The target was a bacterial protein containing a response regulatory domain. Its site comprised two helical stretches and a loop, presenting both hydrophobic and charged side chains to a helical minibinder of 78 residues. All structures and binding outcomes described here came from computation, not experiment.

Target sequence: MARILVIDDDIQICEMLSQMLQKEGFEVAYAENGIKAGRIYRAIFVDLVITDIIMPDKEGLETIVELRRDFPDIKIIAISGGGRVGPEPYLKMAKSMGAMFTFVKPIDRGELVDAIHKALGSEKK

Starting binder: SKKEERINYFLATVMYLLVKKKGMDREETMALANNQTYDTVLAAAKKHGAKKAVELIKAYQKDPNDELMDKLMELLRQ

Co-folded model of the target and the binder:
């Protein structure tokens, strides 16, 4: 059973993603910011991180930067609903920082689950 | 490669600093993201008056290392 860490300062988003992913058979933890995410990643085994990169406290891309600095092998999926310059430039930056997949909100459940499986390397030929 | 990934990570972090701290607009950010190199990111940093970032880009190009990346992250947090 794969364990996913969801990073978003909006508790409603965390709860929605947790319910969705738990129904798909994943264990889900969440953190409101990158500092707490790092503590969870050190304390428990996490297979993949899903992070919103547009957060009111301006921590989204900084979270990716910090997690990649601390955990070079970390698997990251980035999501965005907007931002000062729109979602597309932020998502491109996230990819350059090492995110494996990027999504614009609202996120399709099937597309997210597929990306999680690809990131985890769970493939059927 | 891991070398290219490290360079892209640094340059993307500079680009984010320019958006966050210097107000780089959407059109310039997209253009830079589509052609992210030392030269293009350095030019953008100079255009926006990001003097400390300019020095970090030049130093990183000479000798990519974690200390310079940490300094960039400190700049971002200010």
């Amino acid at each position: 059973m794969a364990r996913i860490l969801v990073i978003d300062d909006d508790i409603q988003i965390c709860e929605m993603l947790s319910q969705m992913l738990q129904k798909e058979g994943f264990e889900v933890a969440y953190a409101e910011n990158g500092i707490k995410a790092g503590r969870i990643y050190r304390a428990i085994f996490v297979d993949l991180v899903i992070t919103d990169i547009i957060m009111p406290d301006k921590e989204g891309l900084e979270t990716i930067v910090e997690l990649r600095r601390d955990f070079p092998d970390i698997k990251i999926i980035a999501i965005s609903g907007g931002g000062r310059v729109g979602p597309e430039p932020y998502l491109k930056m996230a990819k350059s920082m090492g995110a494996m997949f990027t999504f614009v909100k609202p996120i399709d459940r099937g597309e997210l689950v597929d990306a999680i499986h690809k990131a985890l390397g769970s493939e059927k030929k | 490669s891991k070398k290219e990934e490290r360079i892209n990570y640094f340059l993307a972090t500079v680009m984010y600093l320019l958006v966050k701290k210097k107000g780089m607009d959407r059109e310039e950010t997209m253009a830079l993201a589509n052609n992210q190199t030392y030269d293009t990111v350095l030019a953008a940093a100079k255009k926006h008056g990001a003097k400390k970032a300019v020095e970090l880009i030049k130093a990183y190009q000479k000798d990519p290392n974690d200390e310079l990346m940490d300094k960039l992250m400190e700049l971002l947090r200010q």

Each mutant was compared with the parent sequence, the best design up to that point. Substitutions always refer to the binder, and target residues are identified as such.

## Mutant 1

Q36R+D66E changed a loop residue that grazed target S96 and a helix 5 residue that grazed target R69. The mutant was predicted to bind far more loosely. No reliable complex was modelled, and such marginal original contacts did not explain why.

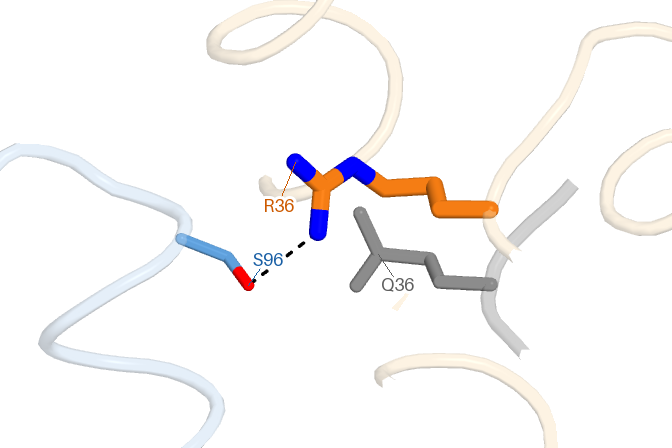
Q36R beside target S96, with the old side chain gray, the new one orange and target residues blue. Throughout, dashed lines are the polar contacts of just the one model drawn; the discussion ignores those that don't recur across predictions.

## Mutant 2

A33L replaced a helix 2 alanine resting against target K92. The prediction was for better binding, and the mutant became the parent sequence. Leucine reached target P89 and M93 as well, probably filling hydrophobic space that alanine had left empty. Binder Q36 also gained a hydrogen bond to target S96.

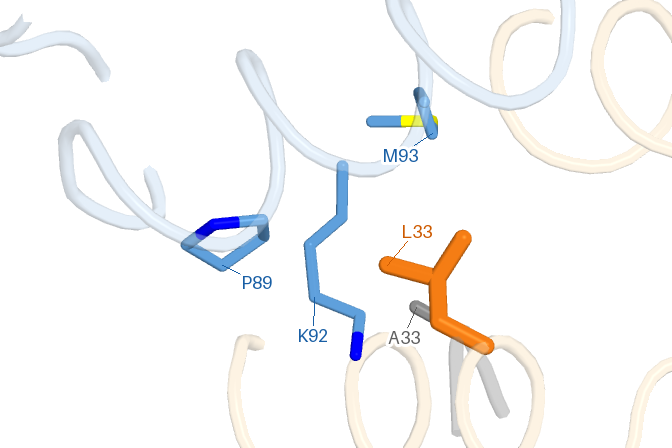
A33L with target P89, K92 and M93.

## Mutant 3

D25E+N34D altered a loop residue that brushed target V85 and a helix 2 residue hydrogen-bonded to target K92. Predicted binding was enhanced, and both substitutions were carried forward. E25 made no persistent contact, whereas D34 formed a salt bridge with target K92. That charge pairing was a plausible cause, although it was not tested alone.

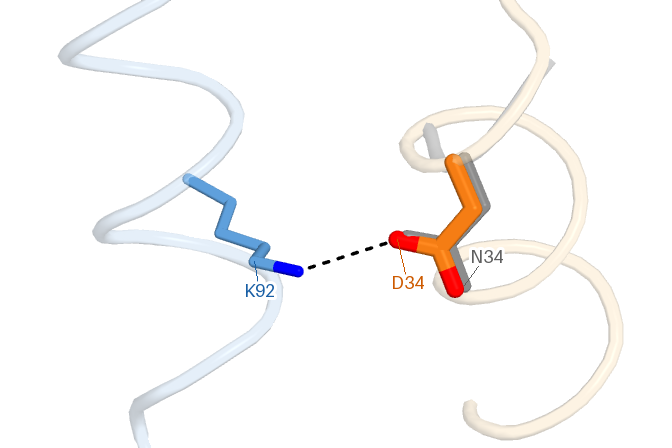
N34D with target K92.

## Mutant 4

A12G+T13V changed helix 1, where A12 lay against target S96 and M97, and T13 against target V65. The mutant was expected to bind much less avidly than the parent sequence. V13 retained its contact, but G12 only skimmed the target. Glycine may have left a gap and destabilized the helix.

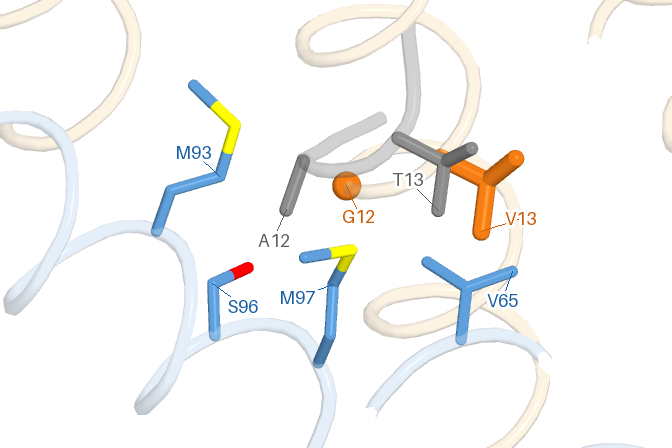
A12G and T13V with target V65, M93, S96 and M97.

## Mutant 5

In N8Y+K20R+D70E+L76M, N8 had grazed target S96, K20 and D70 had formed salt bridges with target E62 and R69 respectively, and L76 had touched target E62. The mutant was predicted to be far looser. No dependable pose emerged, although every charge was conserved, and no single substitution could be blamed.

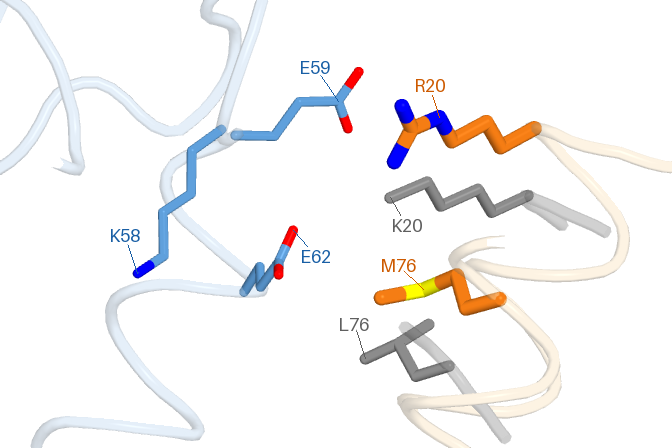
K20R and L76M with target K58, E59 and E62.

## Mutant 6

N8H+A12T+Q36S+L76K replaced three residues contacting target S96, with A12 also meeting target M97, and the leucine beside target E62. The computed outcome was a large loss of binding. The complex could not be modelled reliably; crowding by the branched threonine was one possible reason.

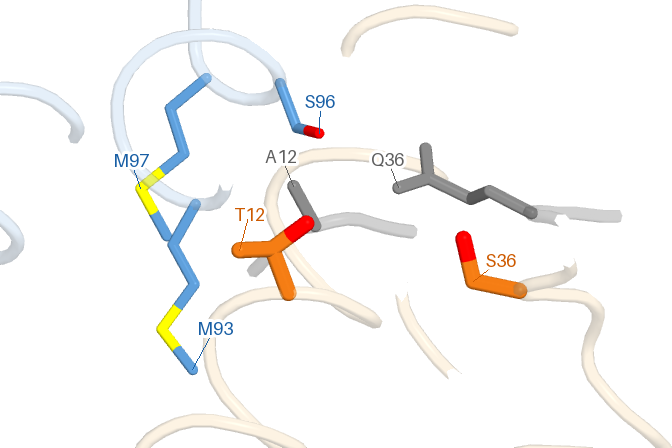
A12T and Q36S with target M93, S96 and M97.

## Mutant 7

Y9M+E25D+R26Y+H48Y removed a helix 1 tyrosine that lay against target V65, R68 and M97 and hydrogen-bonded to the backbone of target V65 and R69. R26 had touched target P89, while E25 and H48 lacked stable contacts. The combination yielded a looser predicted binder. M9 kept the packing without the hydrogen bonds, Y26 hydrogen-bonded to target E88, and binder T13 and Y16 lost contacts. The individual effects could not be separated.

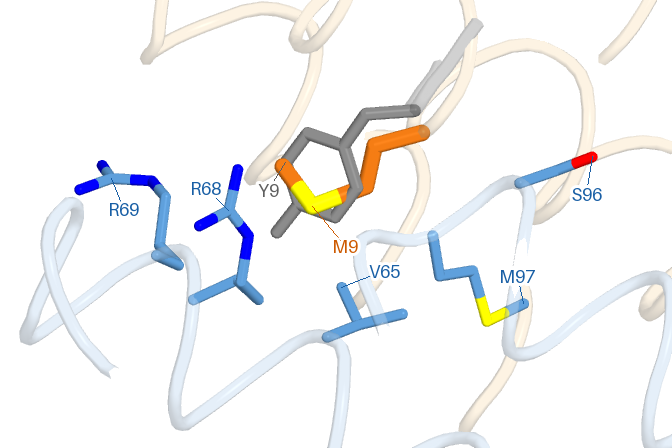
Y9M with target V65, R68, R69, S96 and M97.

## Mutant 8

L33A+M73A shortened the leucine against target P89, K92 and M93 and the helix 5 methionine against target V65, E66 and R69. The prediction was much worse. A33 reached only target K92, A73 scarcely met target V65, and binder R77 lost its salt bridge to target E66. Both truncations probably reduced hydrophobic burial.

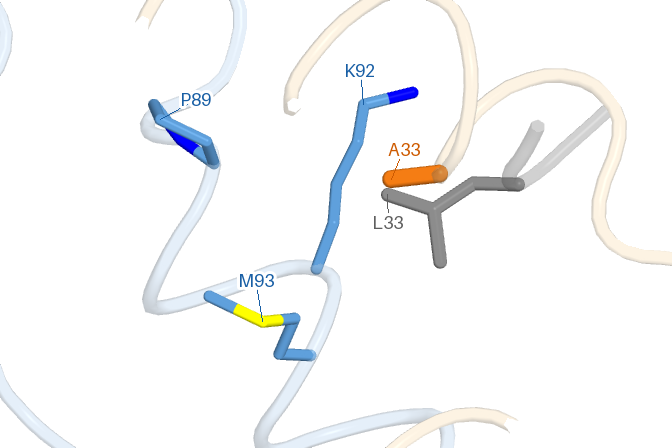
L33A with target P89, K92 and M93.

## Mutant 9

Y9E+R26Y+L33A+D66L changed the tyrosine against target V65, R68 and M97, two residues touching target P89, and an aspartate now paired with target R69. Predicted binding was greatly diminished. E9 formed a salt bridge with target R68 but left target V65, A33 lost target P89 and M93, and L66 could not pair with target R69. The new bridge apparently did not offset these losses.

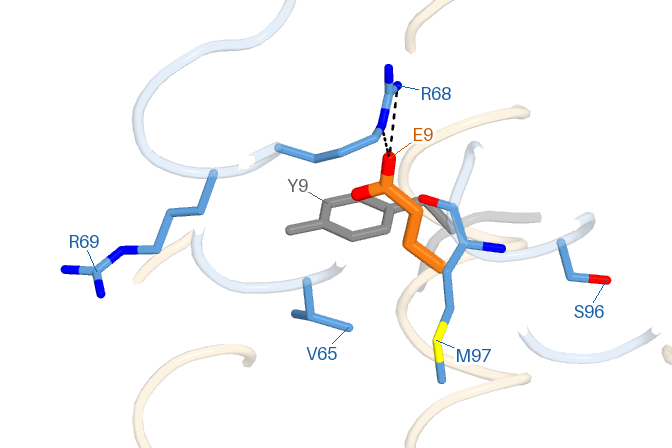
Y9E with target V65, R68, R69, S96 and M97.

## Mutant 10

K20D reversed the charge of a helix 1 residue that touched target K58 and formed a salt bridge with target E62. The mutant was expected to bind less avidly. D20 made no lasting contact, and contacts shifted elsewhere along the helix. A short, acidic side chain was probably ill suited to facing a glutamate.

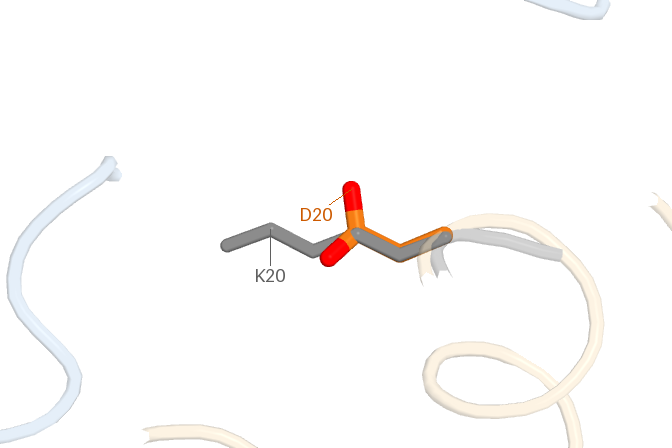
K20D, with the old binder laid onto the new pose and no target residue close enough to be drawn.

## Mutant 11

Y9F+T29I removed the hydroxyl that could hydrogen-bond to the target backbone and replaced a helix 2 threonine grazing target P89 and M93. Binding was predicted to be much looser. F9 kept its packing but lost the hydrogen bonds, while I29 met target V85 and P89, and new polar contacts reached target R84. These mixed changes did not readily explain so large a decline.

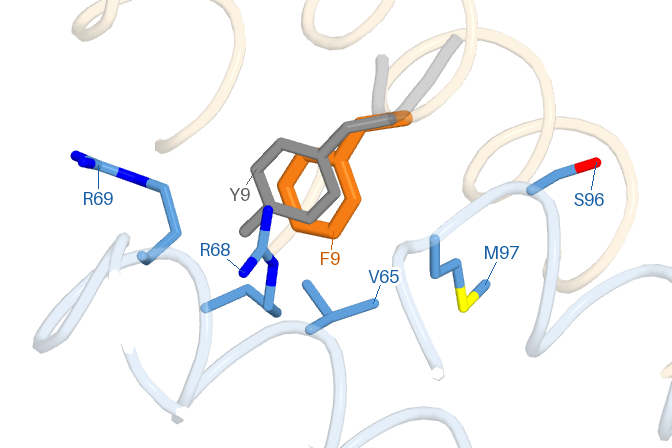
Y9F with target V65, R68, R69, S96 and M97.

## Mutant 12

A12G+R26A+L33I+D70E altered the residues contacting, respectively, target S96 and M97; P89; P89, K92 and M93; and R69. The outcome was a large predicted loss of binding. No credible pose was obtained. The mutant shared A12G with mutant 4, consistent with glycine being unfavorable there, though neither isolated it.

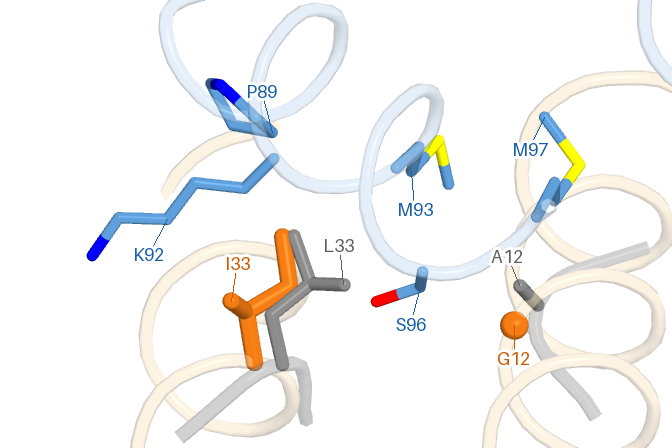
L33I and A12G with target P89, K92, M93, S96 and M97.

## Mutant 13

K20Q+R26Q+D66K+D70N replaced the lysine paired with target E62, the arginine against target P89, and both aspartates paired with target R69. These substitutions yielded a far looser predicted binder. The pose could not be assigned with confidence, perhaps because complementary charges had been removed and a lysine placed near target R69.

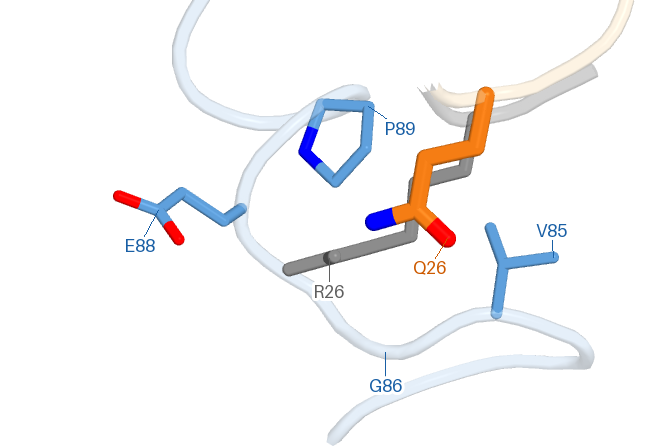
R26Q with target V85, G86, E88 and P89.

## Mutant 14

Y9M+K51T+K58E+A59G combined replacement of the tyrosine against target V65, R68 and M97 with three helix 4 changes at positions lacking stable target contacts. The prediction was better, and all four entered the parent sequence. M9 lay against target V65, R69 and M97, binder E5 paired with target R68, and the backbone of binder V19 hydrogen-bonded to target R84. The tyrosine's hydrogen bonds thus seemed dispensable here. Because Y9M had also appeared in the less favorable mutant 7, it could not be credited alone.

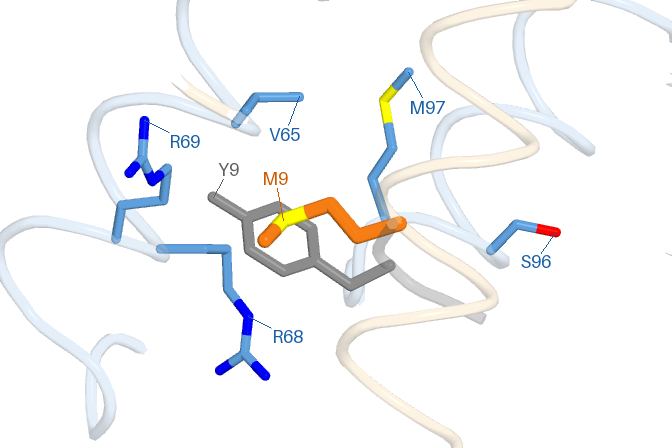
Y9M with target V65, R68, R69, S96 and M97.

## Mutant 15

L33F enlarged the leucine lying against target P89, K92 and M93. Predicted binding was sharply diminished. Phenylalanine lost target P89, and the links from binder D34 to target K92 and binder Q36 to target S96 disappeared. The rigid ring was probably too bulky, displacing its neighbors.

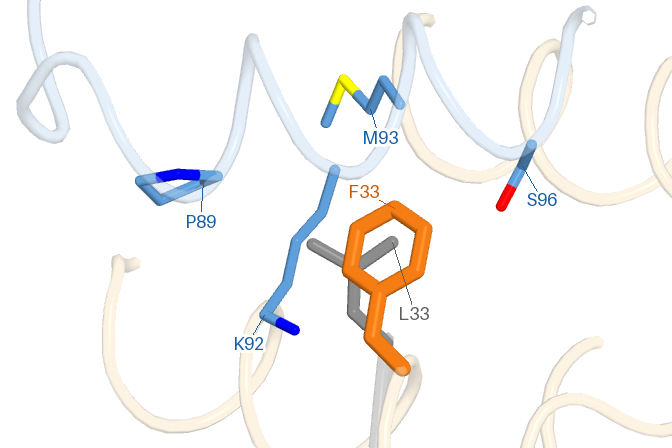
L33F with target P89, K92, M93 and S96.

## Mutant 16

R26Q replaced a helix 2 arginine that now lay along target V85 and P89, hydrogen-bonded to the V85 backbone and formed a salt bridge with target E88. The mutant was expected to bind less avidly than the parent sequence. Glutamine retained only target P89, and binder V19 lost its contacts with target R84, V85 and Y90. Arginine's length and charge probably helped secure the target loop.

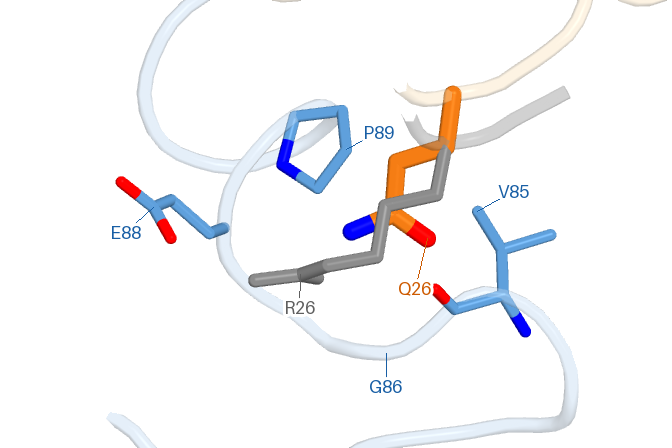
R26Q with target V85, G86, E88 and P89.

## Mutant 17

M15Q+L33F changed a helix 1 methionine grazing target M93 and the leucine against target P89, K92 and M93. Binding was predicted to be far looser. Q15 remained peripheral, while F33 again lost target P89 and the salt bridge between binder D34 and target K92 disappeared. Mutant 15 suggested that L33F was sufficient to explain the decline.

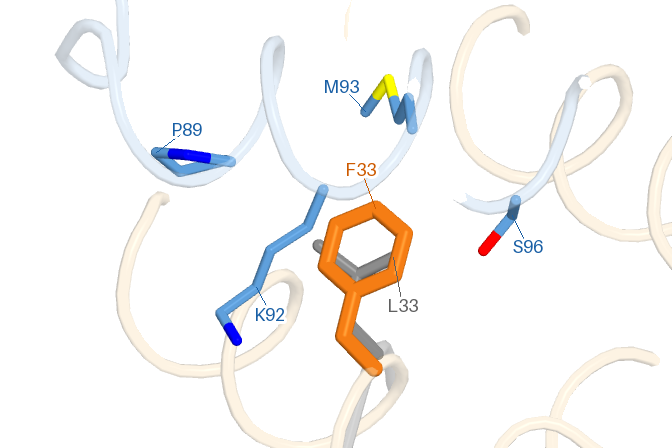
L33F with target P89, K92, M93 and S96.

## Final design and target preferences

The best design was mutant 14, carrying Y9M+D25E+A33L+N34D+K51T+K58E+A59G. It was predicted to bind far better than the starting binder, with a confidently modelled interface.

Final sequence: SKKEERINMFLATVMYLLVKKKGMEREETMALLDNQTYDTVLAAAKKHGATKAVELIEGYQKDPNDELMDKLMELLRQ

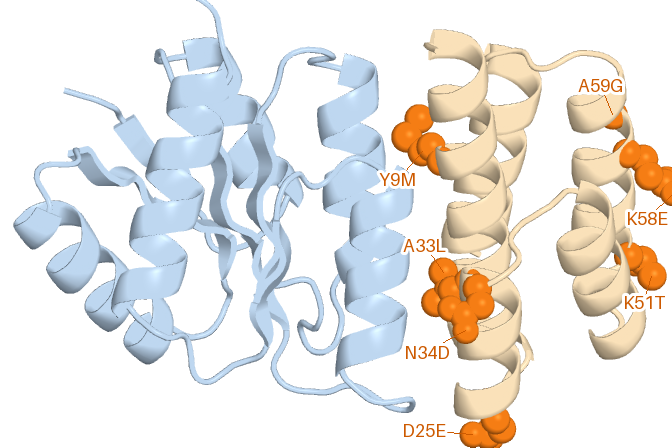
The final complex, with the target pale blue, the binder pale orange and side chains differing from the start as orange spheres.

The predictions favored a hydrophobic center bordered by complementary charges. Single substitutions gave the clearest evidence: binder position 33 favored leucine over alanine or phenylalanine against target P89, K92 and M93, position 26 favored arginine over glutamine beside target V85 and E88, and position 20 favored lysine over aspartate near target E62.

Combined substitutions and modelled contacts gave more tentative support for methionine or tyrosine at binder position 9, alanine at 12, tyrosine at 16 and methionine at 73, together covering target L61, V65, Y90, M93 and M97. Around these, binder D34 paired with target K92, binder D66 and D70 with target R69, binder E5 and E25 with target R68 and R84 respectively, and binder R77 with target E62 and E66. The predictions argued against shrinking the central side chains, crowding position 33 with an aromatic ring, and neutralizing or reversing the bordering charges.